Client: How does a small protein grip a surface where positive and negative charges sit among aromatic rings, on a mix of helix and loop? That is the problem at this site on elongation factor P hydroxylase.

The target sequence is: MHQIADLISIFDSVFYQSHNTRLVKGDDEPIYLPANKTHGFNQIVFAHGFYASALHEIAHWLVAGNKRRELEDYGYWYCPDGRDKHQQAEFENVEIKPQAIEWLLSTAAGFDFNVSVDNLNGEQTCRFDFQARVHQQVLILLEQGVNARTHALLKALSDFYKTPWPLTAQQFNWHHPQELQNAV

The starting design, a 68-residue minibinder, is: MDVLEGFKEMVRRRRNGEPPLPKSVLRRLLRDVKRKIKEAEASGGDDAEDLLDLYENFKAKFWFTLNR

This is the structural model for those sequences.
Amino acid sequence: MHQIADLISIFDSVFYQSHNTRLVKGDDEPIYLPANKTHGFNQIVFAHGFYASALHEIAHWLVAGNKRRELEDYGYWYCPDGRDKHQQAEFENVEIKPQAIEWLLSTAAGFDFNVSVDNLNGEQTCRFDFQARVHQQVLILLEQGVNARTHALLKALSDFYKTPWPLTAQQFNWHHPQELQNAV
Amino acid sequence: MDVLEGFKEMVRRRRNGEPPLPKSVLRRLLRDVKRKIKEAEASGGDDAEDLLDLYENFKAKFWFTLNR
């Protein structure tokens, strides 16, 4: 049902001419590459050919401002020994908006969404607390609107996959597991 | 060196296995961007959101070097 070739084609139809930007399947490492002398277009390179990986990198691109889109951006600023508490907080702060956009994209494509916390040593409640923040951001974006690039891609995905349009809050019904326990 | 040049230099050093820029340099770059954000907000310019995006992502990516 979800073919990478379809996602690449949809992305091209929206952004190749308008933004000189293409979605490109890579190997093991995601990277954003601005146009240069070798390639006359910007490249969002996603790893492993996974549909979820492509949506993740697209979401970051949709959030990125003009100045960040001038920069090569390797996804290799990892902490080999895991993040400490302050590093994890900084990571989560910059991930809320992109993962909210990723959730919107996934829903428009009829694809299952899962948050990425990128710190496997965290407690289970930390993962759910992060998803709650992402969920609140989704509700904010539905109320206030998304930027033009995001709107254009959401519409193109919805048209191709024949999902409901416009997106509504009911498509994002999620509850923190601890809230369900405490509501007894 | 401005923050865009700093970001490019950090990427180049990482790619080549070189040590990162000194934390004093990174902190100065962050202060300079923060100042520019305030100036853009005061003048009502469009640039503030773009600079804030750059600032937050620079800080998040290089937090370890800044605060080790």

Consultant: Burying a polar group costs it its water, so it needs a suitable partner in return. All structures and binding effects here are computed, not measured, and may be mistaken. Each candidate is compared with the template, the best design so far.

Client: Take the binder mutations valine 11 to threonine and phenylalanine 62 to tyrosine. Val11, in helix 1, rests on target Tyr74, and Phe62, in helix 3, on target Trp77.

Consultant: Predicted binding is unchanged, so the template stays. Both new residues keep those partners, probably because each adds a hydroxyl while preserving much of the old shape.

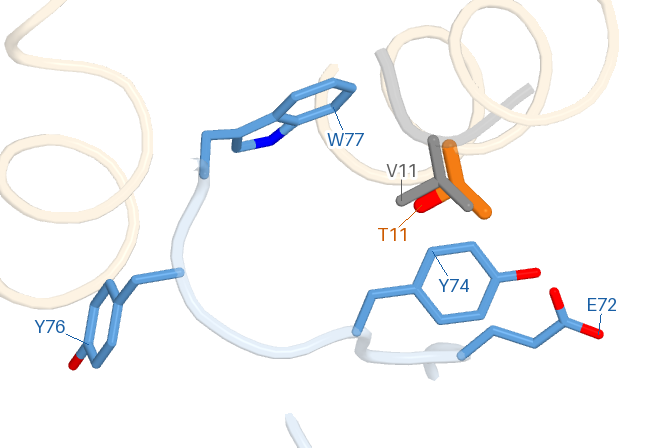
Valine 11 to threonine near target Tyr74 and Trp77, with the old side chain gray, the new one orange and target residues blue. The close-ups each come from a single predicted structure, whose polar contacts are dashed; a bond that most other predictions lack is treated as absent in the text.

Client: What about methionine 10 to leucine and aspartate 47 to alanine? Met10 grazes target Trp77, and Asp47, in a loop, grazes target Lys67.

Consultant: This candidate ranks worse. Neither replacement holds a steady contact. Losing a negative charge near the lysine might matter, but such faint contacts explain little.

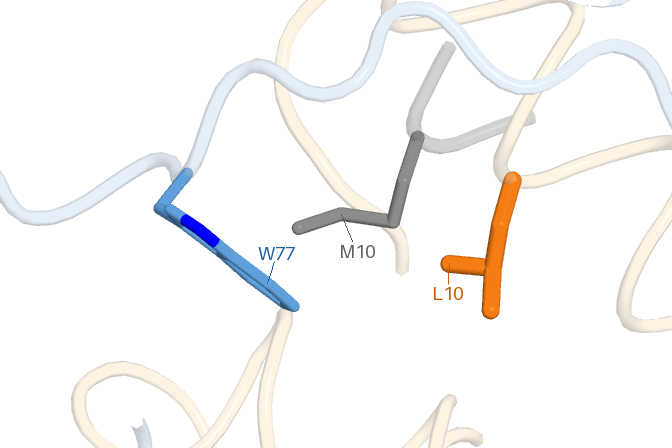
Methionine 10 to leucine beside target Trp77.

Client: And alanine 60 to glutamate with lysine 61 to histidine? In helix 3, Ala60 fits against target Glu90 and Val94, while Lys61 forms a salt bridge with target Asp73 and lies on Trp77.

Consultant: A predicted loss. Glu60 only brushes target Arg83, Gln87 and Glu90, and His61 has no stable partner. Glutamate may be repelled by Glu90, and the shorter, mostly neutral histidine is an unlikely substitute in a salt bridge.

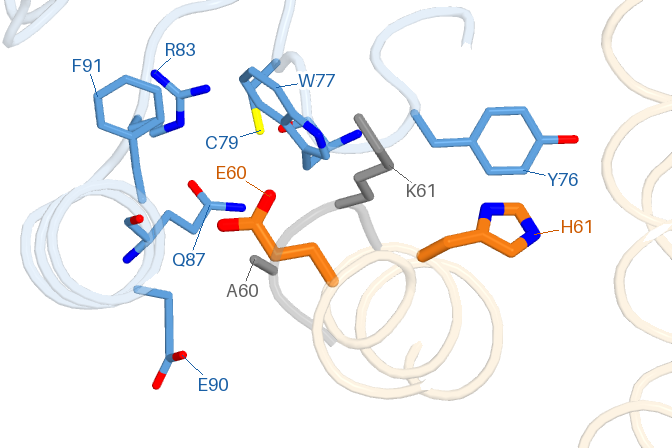
Alanine 60 to glutamate and lysine 61 to histidine near target Trp77, Arg83, Gln87 and Glu90.

Client: Consider aspartate 53 to tyrosine and tryptophan 63 to proline. Asp53 touches target Ala64, hydrogen-bonds to the Gly65 backbone and pairs with Arg68. Trp63 covers target Asp84, His86, Gln87 and Glu90.

Consultant: It ranks far worse, and no reliable binding arrangement emerges. Tyrosine removes the charge facing the arginine, while proline removes a broad ring and may distort helix 3. Either could be responsible.

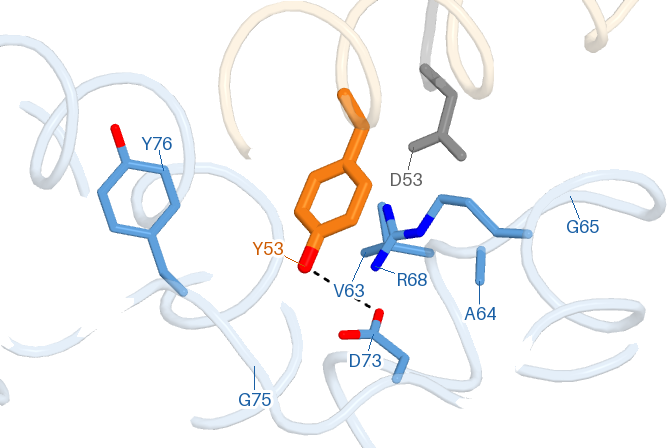
Aspartate 53 to tyrosine near target Ala64, Gly65 and Arg68.

Client: How about aspartate 53 to valine and lysine 61 to tyrosine? The originals pair with target Arg68 and Asp73, respectively.

Consultant: Predicted binding is sharply reduced, and the binder's placement becomes uncertain. Neither replacement can form a salt bridge, which plausibly leaves those target charges unanswered.

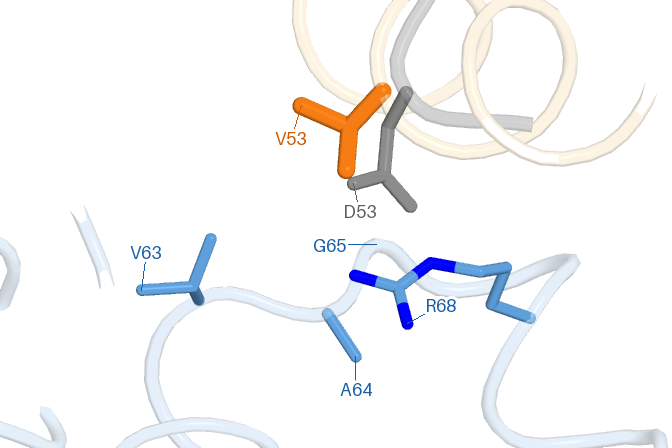
Aspartate 53 to valine, overlaid on the template's pose, near target Ala64, Gly65 and Arg68.

Client: In helix 1, take arginine 14 to tyrosine and arginine 15 to alanine. Arg14 lies against target Tyr76 and Trp77. Arg15 pairs with target Glu72 and hydrogen-bonds to Tyr74.

Consultant: The candidate ranks about level with the template, which stays. Tyr14 nestles among target Tyr74, Tyr76, Trp77 and Tyr78, with hydrogen bonds involving the backbone, while Ala15 hardly reaches Tyr74. The aromatic contacts may offset the lost salt bridge.

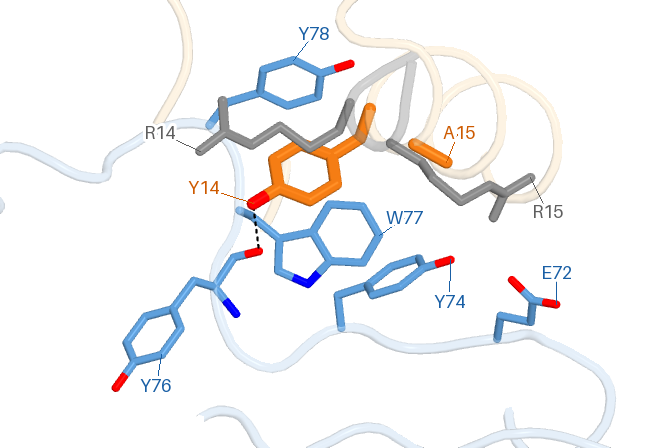
Arginine 14 to tyrosine and arginine 15 to alanine near target Glu72, Tyr74, Tyr76, Trp77 and Tyr78.

Client: What of phenylalanine 7 to tyrosine and asparagine 57 to histidine? Phe7 leans on target Leu71, and Asn57, in helix 3, on target Arg68.

Consultant: There is no clear predicted gain or loss. Tyr7 keeps Leu71 and hydrogen-bonds to target Asp73, while His57 bonds to both Arg68 and Asp73. The new bonds may only repay the cost of shedding water.

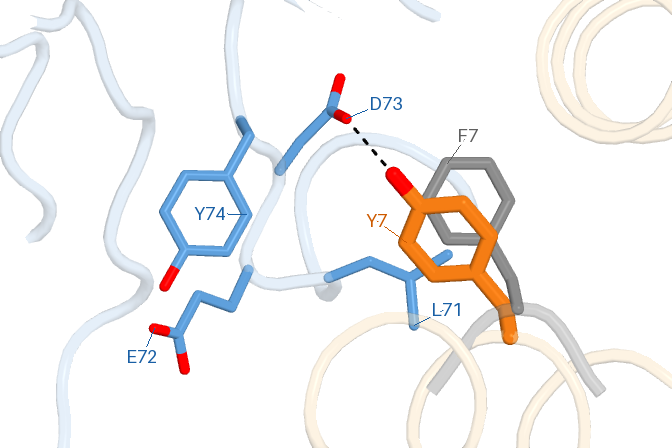
Phenylalanine 7 to tyrosine near target Leu71 and Asp73.

Client: Then methionine 10 to valine with alanine 60 to serine? Met10 skims target Trp77, and Ala60 meets target Glu90 and Val94.

Consultant: Predicted binding is reduced. Val10 makes no lasting contact, Ser60 keeps only Val94, and binder Trp63 also loses Glu90. Position 60 may prefer a small nonpolar group, though valine's poor fit to helices could contribute.

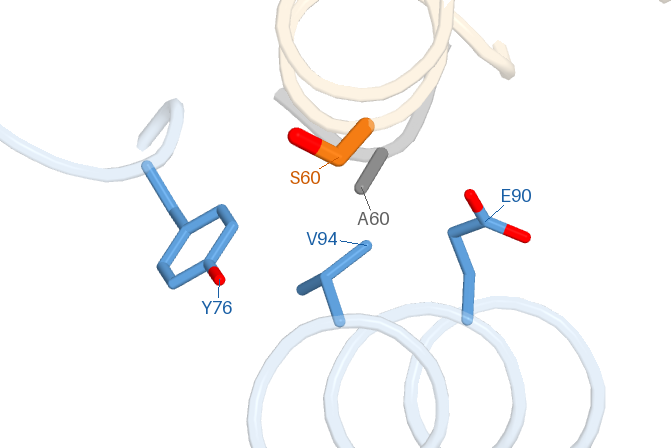
Alanine 60 to serine near target Glu90 and Val94.

Client: Suppose methionine 10 to alanine accompanies asparagine 57 to histidine. The old residues lie at the edge of target Trp77 and against target Arg68.

Consultant: The ranking is essentially unchanged. Ala10 has no steady partner, and His57 hydrogen-bonds to Arg68. Binder Leu4 and Phe7 lose contact with target Lys67 and Leu71, respectively, so gains and losses may cancel.

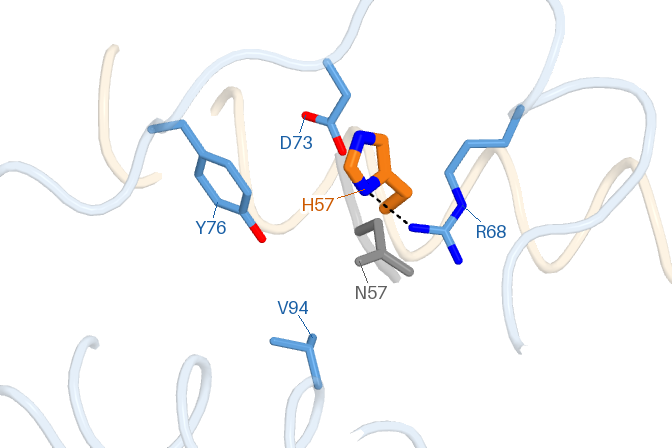
Asparagine 57 to histidine near target Arg68 and Asp73.

Client: What happens with valine 11 to isoleucine and asparagine 57 to methionine, where the originals touch target Tyr74 and Arg68?

Consultant: That ranks worse. Ile11 trades Tyr74 for target Leu71, Glu72 and Trp77, and Met57 stays against Arg68. Binder Asp50 loses its bond to the target's Lys67 backbone. The added nonpolar bulk may nudge the binder out of position.

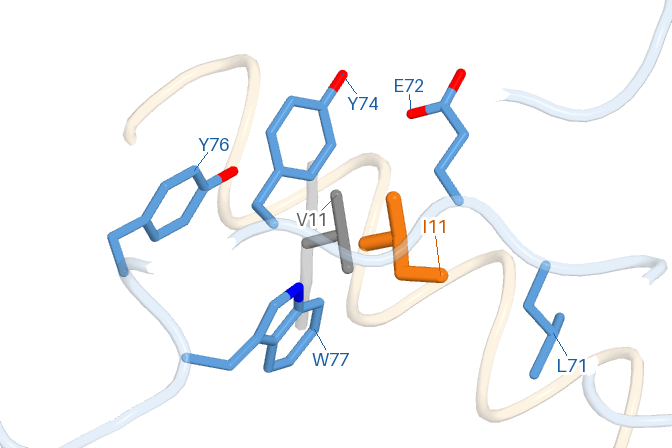
Valine 11 to isoleucine near target Leu71, Glu72, Tyr74 and Trp77.

Client: And aspartate 53 to phenylalanine with phenylalanine 62 to arginine? Asp53 engages target Gly65 and Arg68, and Phe62 sits on target Trp77.

Consultant: The predicted loss is large, with no dependable model of the complex. Like tyrosine and valine at position 53, phenylalanine lacks the carboxylate that suits those partners. That seems a common cause, although Arg62 may also hurt.

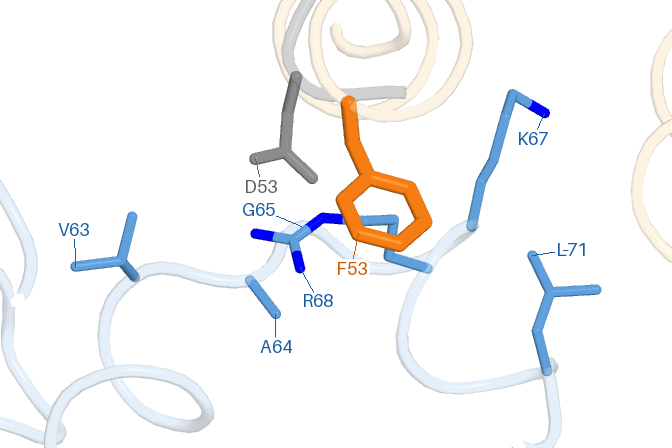
Aspartate 53 to phenylalanine, overlaid on the template's pose, near target Ala64, Gly65 and Arg68.

Client: Consider methionine 10 to serine and asparagine 57 to glutamine. Met10 is just within reach of target Trp77, and Asn57 adjoins target Arg68.

Consultant: Predicted binding stays about the same. Ser10 makes no steady contact, while Gln57 keeps Arg68 and hydrogen-bonds to target Tyr76. Binder Arg15 loses its salt bridge to target Glu72, perhaps offsetting that bond.

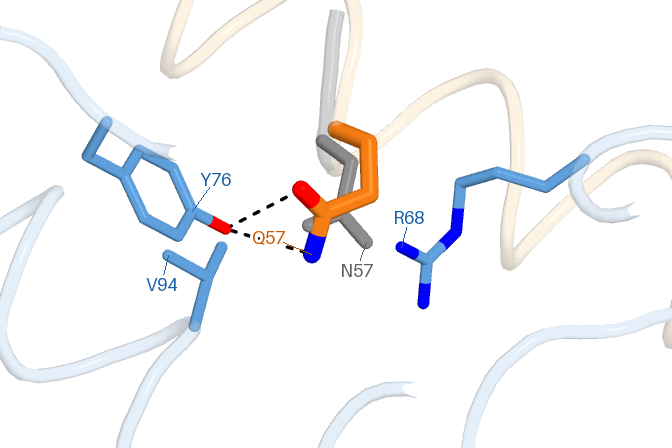
Asparagine 57 to glutamine near target Arg68 and Tyr76.

Client: What about aspartate 50 to alanine and lysine 61 to tyrosine? Asp50, in helix 3, lies against target Gly65, Asn66 and Lys67, hydrogen-bonding to the backbone of the latter two. Lys61 contacts target Asp73 and Trp77.

Consultant: It ranks far worse, without a trustworthy bound position. Asn66 and Lys67 begin a target helix, where exposed backbone NH groups typically welcome a carboxylate. Alanine cannot supply one, and the lysine's charge disappears too.

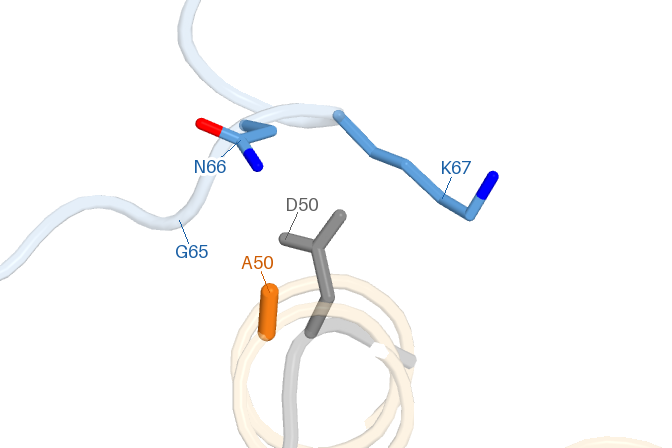
Aspartate 50 to alanine, overlaid on the template's pose, near target Gly65, Asn66 and Lys67.

Client: How do aspartate 50 to tryptophan and lysine 61 to methionine fare? Again, the originals hold the target's Asn66 and Lys67 backbone and its Asp73.

Consultant: Predicted binding is greatly reduced, and the docking is unresolved. Methionine resembles lysine's stem without its charge, and tryptophan cannot accept hydrogen bonds as aspartate does. Nonpolar surface apparently does not compensate.

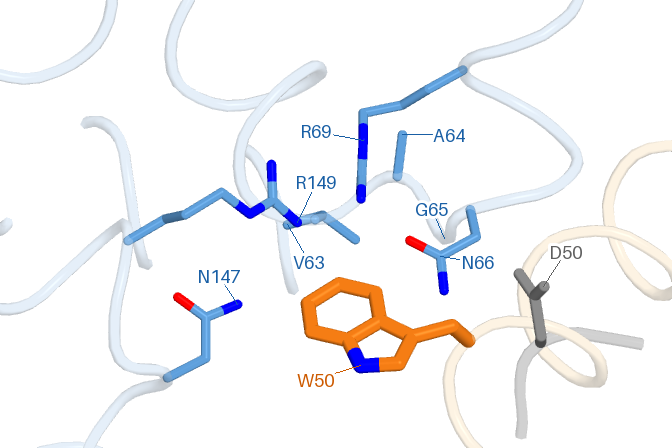
Aspartate 50 to tryptophan, overlaid on the template's pose, near target Ala64, Gly65 and Asn66.

Client: Take aspartate 50 to tyrosine with aspartate 53 to tryptophan. Together the aspartates engage the target backbone from Gly65 to Lys67, plus Arg68.

Consultant: A large predicted loss, with no convincing placement. Here Lys61, Phe62 and Trp63 remain in the binder, so replacing the aspartate pair is enough to do the damage, although their separate shares are unknown.

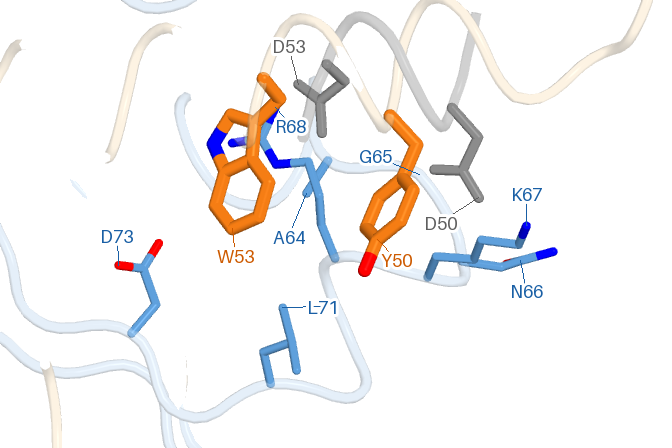
Aspartate 50 to tyrosine and aspartate 53 to tryptophan near target Gly65, Asn66, Lys67 and Arg68.

Client: What about valine 11 to threonine with asparagine 57 to histidine? Val11 rests on target Tyr74, and Asn57 on target Arg68.

Consultant: This candidate ranks better and becomes the template, carrying both mutations forward. Thr11 keeps Tyr74, His57 hydrogen-bonds to target Arg68 and Asp73, and binder Lys61 gains a bond to the Tyr74 backbone. Histidine can both donate and accept, which may suit these opposite charges. Yet each mutation appeared in candidates that ranked level, so neither earns the credit alone.

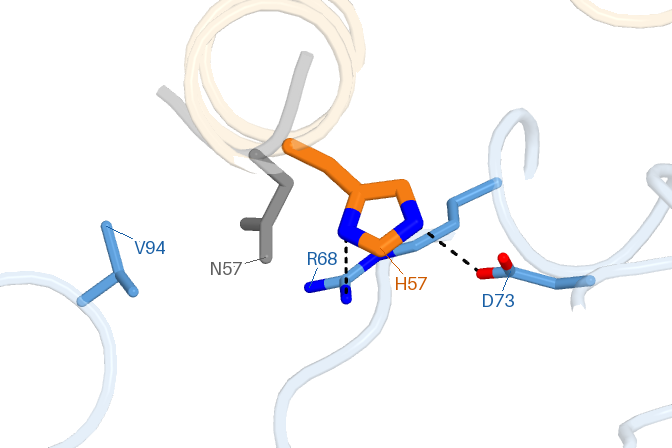
Asparagine 57 to histidine near target Arg68 and Asp73.

Client: And lysine 59 to arginine with threonine 65 to alanine, both in helix 3? In this template, Lys59 scarcely reaches target Glu90, and Thr65 has no steady target contact.

Consultant: The predicted gain is large, and both mutations enter the template. Arg59 forms a salt bridge with Glu90, while Ala65 still has no regular partner. Binder Leu54 and Phe58 gain contact with target Arg68 and Leu71, respectively. Arginine's broad charged head may hold the glutamate more steadily, and alanine may stabilize the helix, but their effects are not separated.

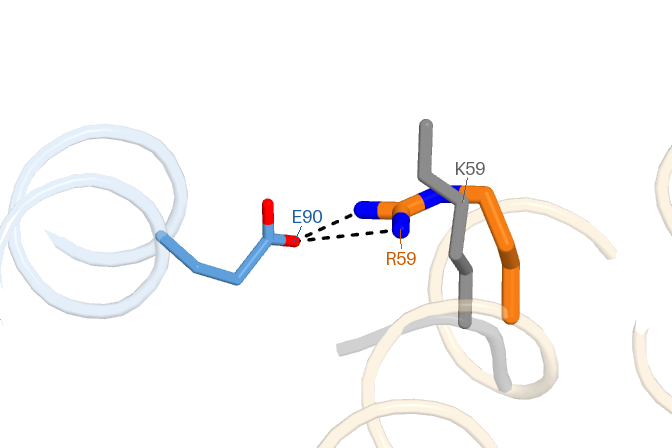
Lysine 59 to arginine beside target Glu90.

Client: Which design is best overall?

Consultant: That one, with Thr11, His57, Arg59 and Ala65. It ranks far better than the start, and its interface is predicted with confidence.

Its sequence is: MDVLEGFKEMTRRRRNGEPPLPKSVLRRLLRDVKRKIKEAEASGGDDAEDLLDLYEHFRAKFWFALNR

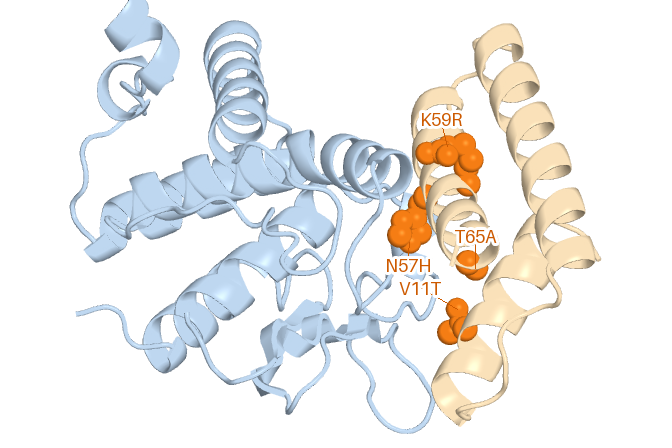
The whole final complex, with the target pale blue, the binder pale orange and side chains that differ from the start as orange spheres.

Client: So what does this target want from a binder?

Consultant: The predictions favor matched polar groups along helix 3. Binder Asp50 and Asp53 supply short, acidic side chains for the target's Gly65 to Lys67 backbone and Arg68. His57 links target Arg68 and Asp73, while positive charges at binder positions 59 and 61 meet target Glu90 and Asp73.

Around these, the favored design places binder Leu4, Phe7 and Phe58 against target Leu71, binder Leu51 and Leu54 along target Lys67, and binder Trp63 and Phe64 over target Gln87 and Glu90. In helix 1, a compact Thr11 sits by target Tyr74, and Arg14 and Arg15 pair with target Glu29 and Glu72, though those arginines appear replaceable.

Since mutations always come in pairs, the cautions for single positions are inferences. The predictions argue against nonpolar or aromatic replacements for binder Asp50 and Asp53, removing the charge at 61, glutamate or serine at 60, and added nonpolar bulk at 11 and 57 together.